Antibody Fv design against a major tail protein

Target, the major tail protein from unclassified Caudoviricetes: MARTFRIYNGSDMLKEGASLNVLDDLKPATKYNLFISVVEDGKESAKVAVPEFTTKAATVAVTGVTITPETAEVVVGATTRLTAIVAPVKASNKKVTFSSSDKDVATVGSDGTVSGVATGEATITVTTEDGDKTDTAVIIVAEASAE

Starting Fv, with each chain numbered sequentially: VH: QVQLQQSDAELVKPGASVKISCKASGYTFTLGLMHWAKQKPEQGLEWIGYINPRSGETKYNEKFKGKATLTADKSSSTAYMQLNSLTSEDSAVYFCKRFLYDHWGQGTTLTVSS VL: DIQMTQSPASLSVSVGETVTITCRASENIFANLAWYQQKQGKSPQLLVYAASNLADGVPSRFSGSGSGTQYSLKINSLQSEDFGSYYCQHYFGVPYTFGGGTRLEIK

The predicted pose of the binder on its target:
Amino acid sequence: MARTFRIYNGSDMLKEGASLNVLDDLKPATKYNLFISVVEDGKESAKVAVPEFTTKAATVAVTGVTITPETAEVVVGATTRLTAIVAPVKASNKKVTFSSSDKDVATVGSDGTVSGVATGEATITVTTEDGDKTDTAVIIVAEASAE
Amino acid sequence: QVQLQQSDAELVKPGASVKISCKASGYTFTLGLMHWAKQKPEQGLEWIGYINPRSGETKYNEKFKGKATLTADKSSSTAYMQLNSLTSEDSAVYFCKRFLYDHWGQGTTLTVSS
Amino acid sequence: DIQMTQSPASLSVSVGETVTITCRASENIFANLAWYQQKQGKSPQLLVYAASNLADGVPSRFSGSGSGTQYSLKINSLQSEDFGSYYCQHYFGVPYTFGGGTRLEIK
Repeated sequence: MARTFRIYNGSDMLKEGASLNVLDDLKPATKYNLFISVVEDGKESAKVAVPEFTTKAATVAVTGVTITPETAEVVVGATTRLTAIVAPVKASNKKVTFSSSDKDVATVGSDGTVSGVATGEATITVTTEDGDKTDTAVIIVAEASAE
Repeated sequence: QVQLQQSDAELVKPGASVKISCKASGYTFTLGLMHWAKQKPEQGLEWIGYINPRSGETKYNEKFKGKATLTADKSSSTAYMQLNSLTSEDSAVYFCKRFLYDHWGQGTTLTVSS
Repeated sequence: DIQMTQSPASLSVSVGETVTITCRASENIFANLAWYQQKQGKSPQLLVYAASNLADGVPSRFSGSGSGTQYSLKINSLQSEDFGSYYCQHYFGVPYTFGGGTRLEIK
């Protein structure tokens, strides 16, 4: 006895098969009120409502990142802040990481806080989690004026 | 000893150009930005811009774009600021300075007079 | 551009008094602020950097404080040599705007 399942959106059948474990080709960000029926021996059962659900929104890919300021001066033992602006504004995943070319000169935290360690120049690179887009800022670490 | 020695006072006519120099000594010229500031008589300070002597990169206050041009000569450890199309509004004392260092240049007085 | 609003514009005080000068930034500058003293006819001199750190050689009667958008320079037990003009400047991104200045006159 072959048994098949049918999934409906209103009167439209979306899928039929021996298993309904995977339902693909649904539109993103869409509310669905689906129905399931069973066909056995050529006879279709009454439709049973599936609990209402809404599909996930479509993701918007990152196209770039901009670090501001592009050049920053910081005193040894003090901090400054770098801001990463991910493009487009509606990008779904705006997570970034920061890295320093020379941690003996300047270090950077996950929020973009740069600490001046020793006099010199270091490059801070921001990298997006989505797409590995990058930008750089030059950090110039100086001591406060000495007599 | 860090020192920033600026060129002498200038008296010029409207419409002329002037180039003010700032010779650095006592530190590595290419390590750090050279900033420039304007101070009119009885007025406050205005930031003009900076140059990175290592790379030649410049940034300007929008108010001074087209008015000021910053350059640097690594071989002489000298920064320059050229001011174009001078008017009486450009009459001021101009300073070069390092970031957060105690040493500013002594100032260069520019007088634009007909 | 980040604007710096410095107050008061001028102040007349006696030796021994305590003075407070304020600067307000139009945006958070994350303590990237310096204070300068300028005596008549001279170049400005650094007093405070990073909002609260005294520059070398600056008397302890000077102190800086603040965070975010609000910053202050305080002078305790004012001395006659403190006469002059005072400026704040932020260095959080271009342009590095100065405050309008405070002329401190000794009564």

All structures and binding effects here are predicted by computation, not measured by experiment.

Mutant 1. Heavy-chain p.Asn52Trp and p.Tyr101Val with light-chain p.Gly93Arg give a design superior by the score to the start, and it becomes the incumbent. Heavy-chain Asn52, in CDR-H2, only grazes the target, whereas tryptophan covers target Glu121, Val138 and Ile140. Light-chain Arg93 settles against target Pro69, while heavy-chain Val101 gives up tyrosine's contacts with target Ala142 and Ser145. Burying more nonpolar surface plausibly helps, but no substitution is tested alone.

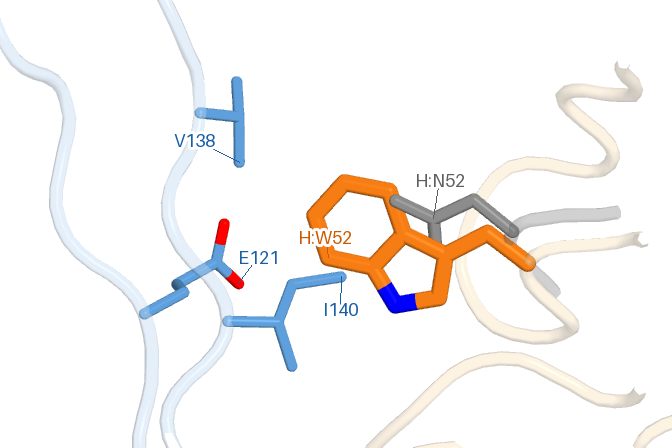
Heavy-chain p.Asn52Trp beside target Glu121, Val138 and Ile140, with the old side chain gray, the new one orange and target residues blue. The close-ups each come from a single predicted structure, whose polar contacts are dashed; the text goes by what most predictions agree on, which may be fewer bonds.

Mutant 2. With heavy-chain p.Phe99Tyr and light-chain p.Phe30Glu, the mutant is far inferior by the score and is dropped. Heavy-chain Phe99, in CDR-H3, spans target Glu73, Val74 and Val75; tyrosine keeps only Glu73, perhaps because its hydroxyl suits the valines poorly. Light-chain Glu30 loses the ring's packing against target Arg81 and forms no salt bridge, despite the opposite charges.

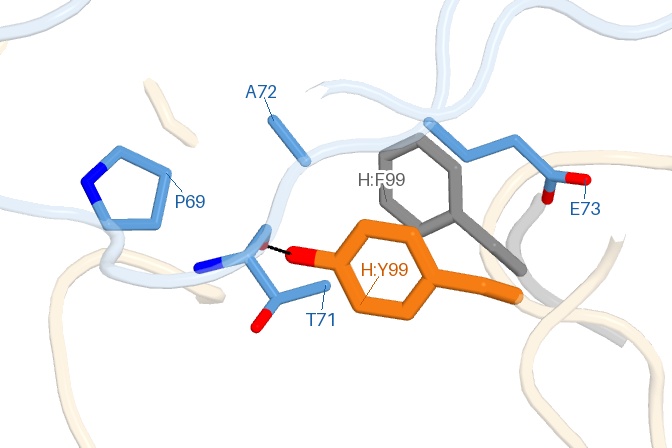
Heavy-chain p.Phe99Tyr near target Pro69, Thr71 and Glu73, with the old binder laid onto the new pose.

Mutant 3. Light-chain p.Tyr49Ser is inferior by the score, so the incumbent stays. This framework tyrosine lies against target Val75 and Ala144, and serine appears too short to reach either. Heavy-chain Phe99 also loses target Val75, suggesting that the two rings support one patch together.

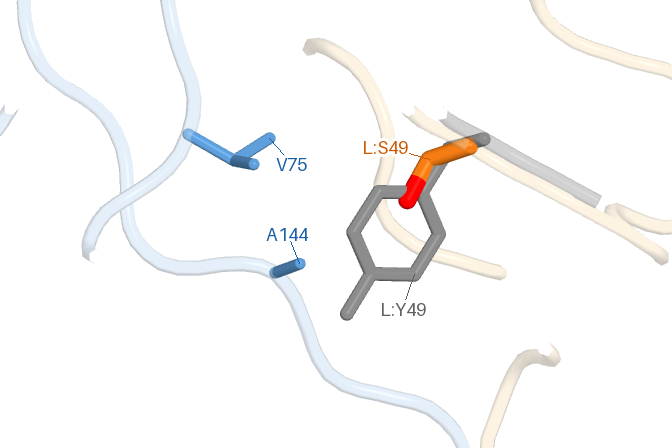
Light-chain p.Tyr49Ser with target Val75 and Ala144.

Mutant 4. Combining heavy-chain p.Arg54Asn with light-chain p.Tyr49His and p.Asp56Gly proves inferior by the score, and none is kept. At heavy-chain 54, a salt bridge to target Glu121 becomes a neutral hydrogen bond. Light-chain His49 holds target Val75 but not Ala144, and light-chain Gly56 loses the packing against target Ala146. The pose shifts as well, so the cost cannot be apportioned.

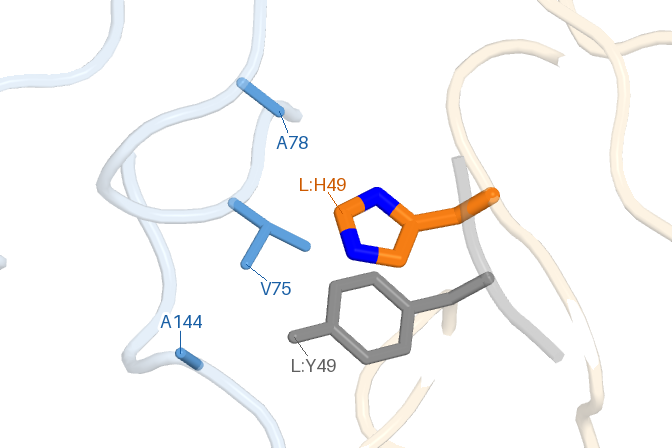
Light-chain p.Tyr49His with target Val75, Ala78 and Ala144.

Mutant 5. Heavy-chain p.Tyr50Leu and p.Lys59Arg, both in CDR-H2, leave the design inferior by the score and are discarded. Position 50 makes little contact either way. Lys59 forms a salt bridge with target Glu70, which arginine merely brushes, and heavy-chain Trp52 trades target Glu121 for Thr71. Keeping a charge does not guarantee keeping the geometry of an ion pair.

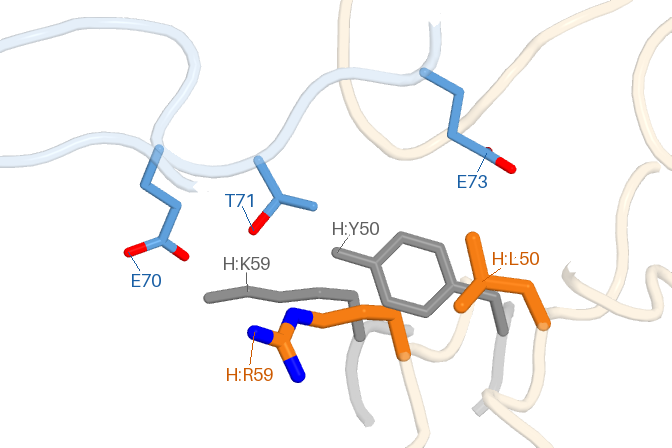
Heavy-chain p.Lys59Arg and p.Tyr50Leu with target Glu70, Thr71 and Glu73.

Mutant 6. By the score, light-chain p.Tyr91Glu is far inferior and is rejected. This CDR-L3 tyrosine hardly meets target Glu73, so lost direct contact explains little. With glutamate the pose shifts, and packing against target Pro69 and Val75 is lost elsewhere. The ring may support nearby loops, or the new acid may be repelled by target Glu73.

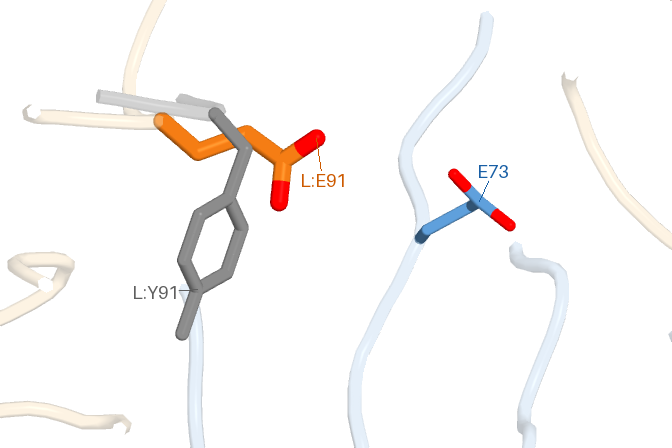
Light-chain p.Tyr91Glu with target Glu73.

Mutant 7. Heavy-chain p.Arg54Lys with p.Leu100Gly is superior by the score and becomes the incumbent. Lysine keeps the salt bridge to target Glu121 and adds packing against it. Glycine surrenders leucine's hold on target Val75, yet heavy-chain Val101 now rests against target Ser145, and heavy-chain Glu57 hydrogen-bonds to target Thr71. A smaller, more flexible residue may let CDR-H3 settle, although either substitution could account for the gain.

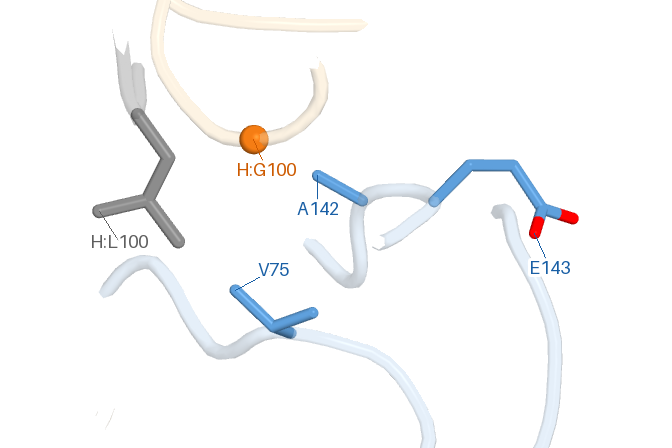
Heavy-chain p.Leu100Gly near target Val75, Ala142 and Glu143, with the old binder laid onto the new pose.

Mutant 8. Heavy-chain p.Leu33Tyr with light-chain p.Asp56Glu and p.Tyr96Phe comes out far inferior by the score and is dropped. In CDR-H1, Tyr33 still contacts target Glu73 and Ile140 and adds Thr71, but loses a backbone hydrogen bond to Glu73. Light-chain Glu56 exchanges a hydrogen bond to target Ser145 for packing against Ala146, and light-chain 96 loses a faint contact. Heavy-chain Glu57 also releases target Thr71, possibly through crowding by the new ring.

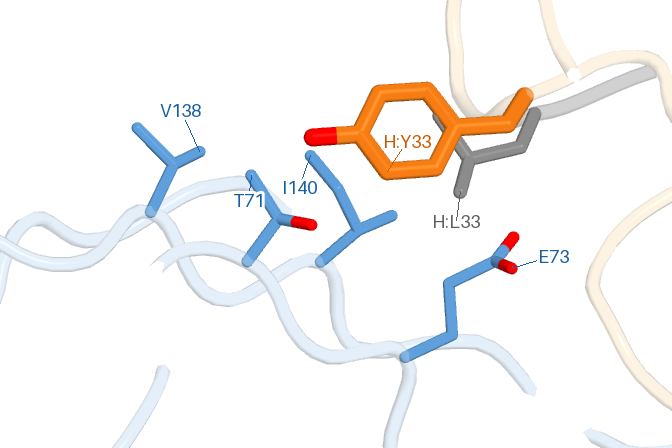
Heavy-chain p.Leu33Tyr with target Thr71, Glu73, Val138 and Ile140.

Mutant 9. Light-chain p.Tyr49Asn is about level by the score, and the incumbent keeps its tyrosine. Asparagine loses target Ala144 but, unlike the earlier serine, still reaches Val75. That reach may matter more here than an aromatic ring.

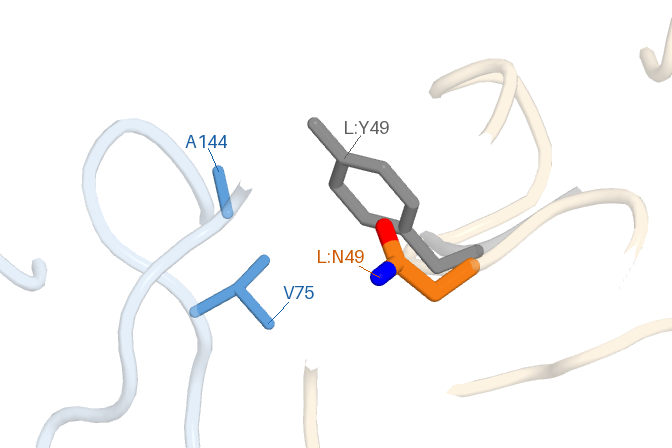
Light-chain p.Tyr49Asn with target Val75 and Ala144.

Mutant 10. The set of heavy-chain p.Tyr50His and p.Phe99Asn with light-chain p.Tyr96Leu is inferior by the score and is not retained. The two tyrosines have only marginal contacts to lose. Heavy-chain Phe99, however, packs against target Glu73, Val74, Val75 and Ala142, a surface that small, polar asparagine leaves largely uncovered. This is the likeliest cost, and the pose also moves.

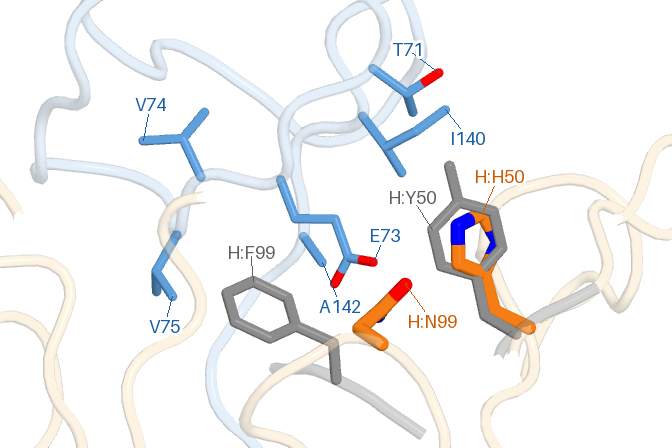
Heavy-chain p.Phe99Asn and p.Tyr50His with target Thr71, Glu73, Val74, Val75 and Ala142.

Mutant 11. Pairing heavy-chain p.Glu57Lys with light-chain p.Asn32Tyr yields a mutant far inferior by the score, and the incumbent stands. Heavy-chain Lys57 loses the hydrogen bond to target Thr71. In CDR-L1, Tyr32 abandons target Thr80 for packing against Pro69 and Arg81 and hydrogen bonds to Thr83 and the nearby backbone. But the pose shifts, and heavy-chain His35 and Phe99 both release target Glu73. New contacts at the edge seem a poor exchange for central ones.

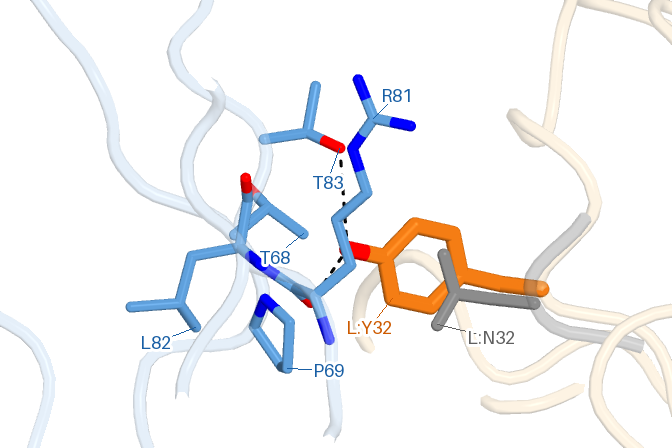
Light-chain p.Asn32Tyr near target Pro69, Arg81, Leu82 and Thr83, with the old binder laid onto the new pose.

Mutant 12. Heavy-chain p.His35Phe with light-chain p.Tyr49His is far inferior by the score and is set aside. Phenylalanine cannot supply histidine's hydrogen bond to target Glu73, which may leave that carboxylate poorly satisfied. Light-chain His49 has no stable contact, the pose changes, and heavy-chain Phe99 loses target Val74, Val75 and Ala142.

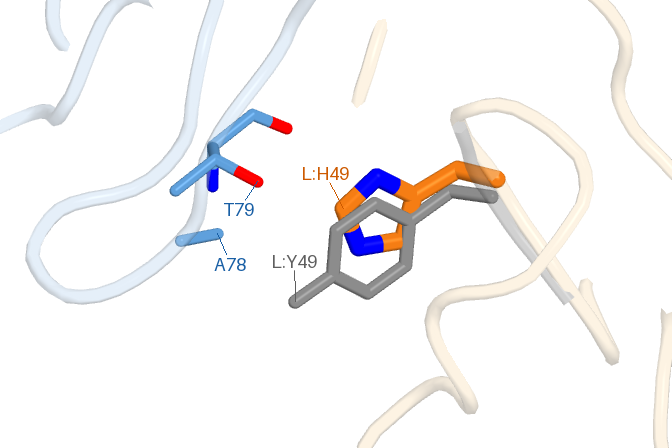
Light-chain p.Tyr49His near target Ala78 and Thr79, with the old binder laid onto the new pose.

Mutant 13. Heavy-chain p.Glu57Lys and p.Val101Tyr together are inferior by the score, so neither is kept. This time Lys57 preserves the hydrogen bond to target Thr71, which points toward position 101. Valine there makes a backbone hydrogen bond with target Glu143 and packs along Glu143, Ser145 and Ala146. Tyrosine exchanges all this for target Val75, perhaps being too bulky to lie along the target's C-terminal stretch in the same way.

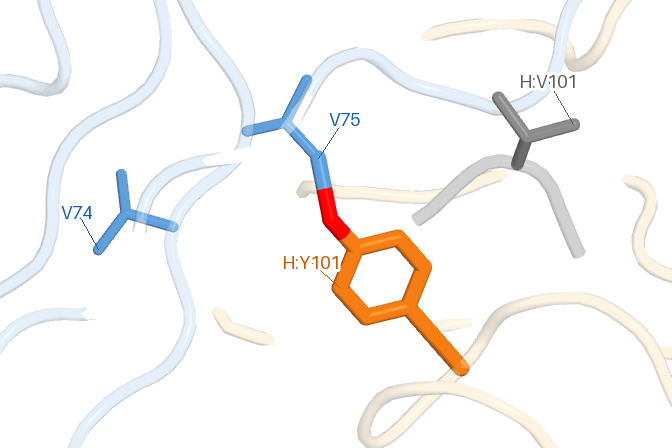
Heavy-chain p.Val101Tyr near target Val74 and Val75, with the old binder laid onto the new pose.

Mutant 14. Heavy-chain p.Phe99Tyr and p.Val101Tyr plus light-chain p.Asp56Glu make a design inferior by the score, and the incumbent remains. Heavy-chain Tyr99 again misses target Val74 and Val75. Heavy-chain Tyr101 hydrogen-bonds to target Glu73 but leaves the C-terminal stretch, and light-chain Glu56 loses its bond to target Ser145. The new hydrogen bond apparently cannot offset these losses.

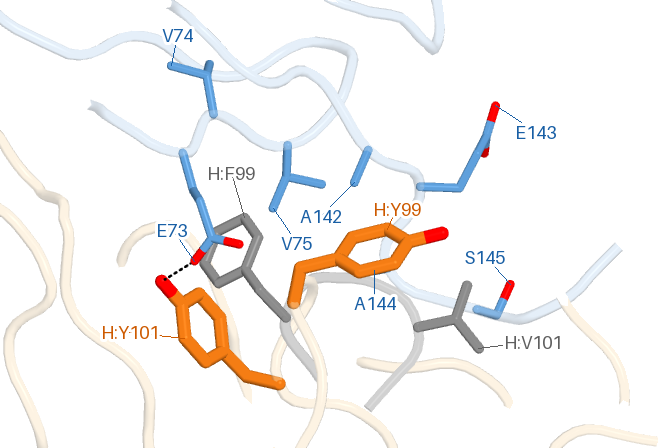
Heavy-chain p.Phe99Tyr and p.Val101Tyr with target Glu73, Val74, Val75 and Ala142 through Ser145.

Mutant 15. Heavy-chain p.Leu33Val, p.Trp52Tyr and p.Lys54Arg are together comparable by the score and are not adopted. Val33 still packs against target Glu73 and Ile140, though without the backbone hydrogen bond. Tyr52 loses target Val138 but hydrogen-bonds to Glu121, where Arg54 now forms no salt bridge. Light-chain Tyr96 gains a hydrogen bond to target Glu73, so gains and losses may cancel.

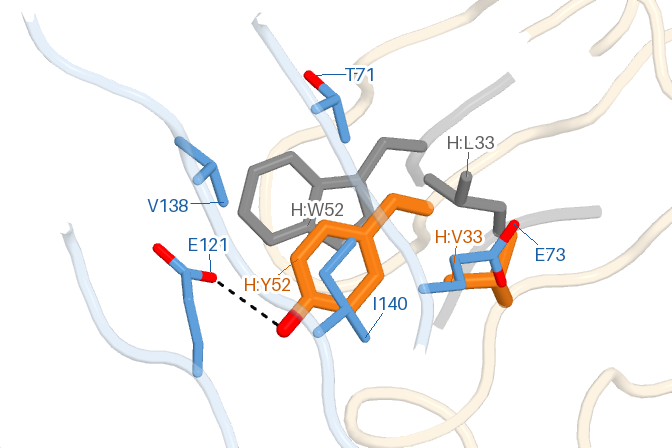
Heavy-chain p.Trp52Tyr and p.Leu33Val with target Glu73, Glu121, Val138 and Ile140.

Mutant 16. Light-chain p.Phe92Tyr is superior by the score and takes over as the incumbent. The CDR-L3 ring keeps its packing against target Arg81, adds Pro69, and gains a hydrogen bond to the Arg81 backbone. The added hydroxyl probably pays because it finds a partner without sacrificing the ring's existing contact.

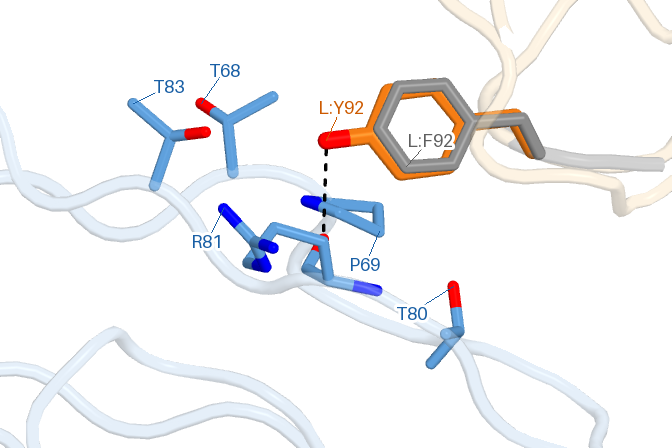
Light-chain p.Phe92Tyr with target Pro69, Thr80 and Arg81.

Mutant 17. With heavy-chain p.Tyr50Phe and p.Trp52Phe, the design is essentially tied by the score, and the incumbent stays. Phe50 gains packing against target Thr71, while Phe52 keeps target Glu121 and Ile140 but loses Val138. A smaller aromatic ring seems adequate at 52, at least in this pairing.

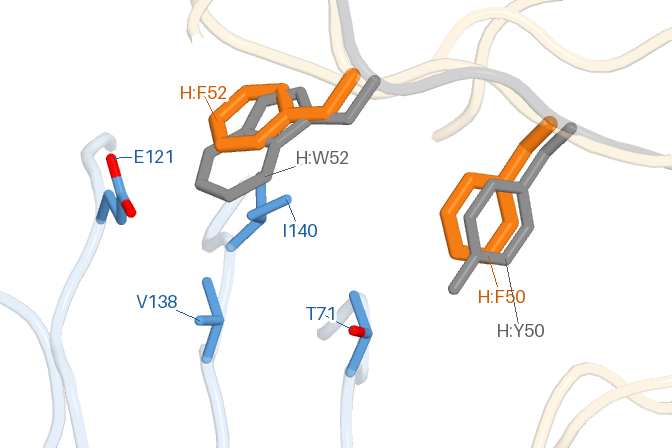
Heavy-chain p.Trp52Phe and p.Tyr50Phe with target Thr71, Glu121, Val138 and Ile140.

The best design overall is mutant 16, far superior by the score to the start and with a confidently predicted interface. It carries heavy-chain p.Asn52Trp, p.Arg54Lys, p.Leu100Gly and p.Tyr101Val, and light-chain p.Phe92Tyr and p.Gly93Arg.

Final sequence: VH: QVQLQQSDAELVKPGASVKISCKASGYTFTLGLMHWAKQKPEQGLEWIGYIWPKSGETKYNEKFKGKATLTADKSSSTAYMQLNSLTSEDSAVYFCKRFGVDHWGQGTTLTVSS VL: DIQMTQSPASLSVSVGETVTITCRASENIFANLAWYQQKQGKSPQLLVYAASNLADGVPSRFSGSGSGTQYSLKINSLQSEDFGSYYCQHYYRVPYTFGGGTRLEIK

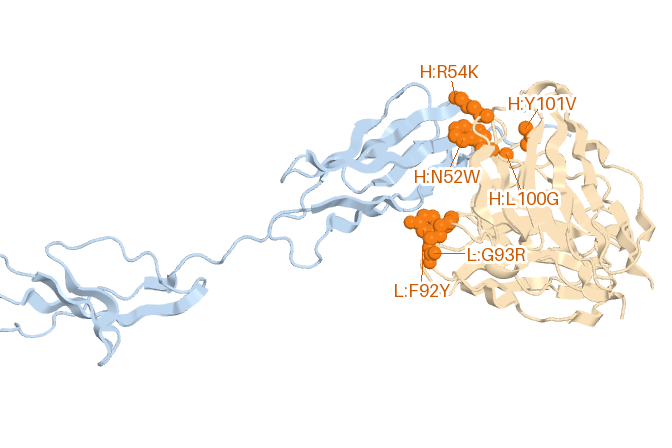
The final complex, with the target pale blue, the binder pale orange and side chains that differ from the start as orange spheres.

The predictions favor a binder centered on the target's Glu73 to Val75 strand, with phenylalanine at heavy-chain 99, a hydrogen-bonding histidine at heavy-chain 35, an aliphatic residue at heavy-chain 33, and enough length at light-chain 49 to reach target Val75. Around this center, they favor an aromatic ring at heavy-chain 52 over target Ile140, lysines at heavy-chain 54 and 59 for target Glu121 and Glu70, and small residues at heavy-chain 100 and 101. Many of these preferences are inferred from combined substitutions; the clearest isolated gain is tyrosine at light-chain 92, against target Pro69 and Arg81. The predictions disfavor glutamate at light-chain 91 and serine at light-chain 49 and, less certainly, polar replacements for heavy-chain Phe99 and added bulk at heavy-chain 33 or light-chain 32.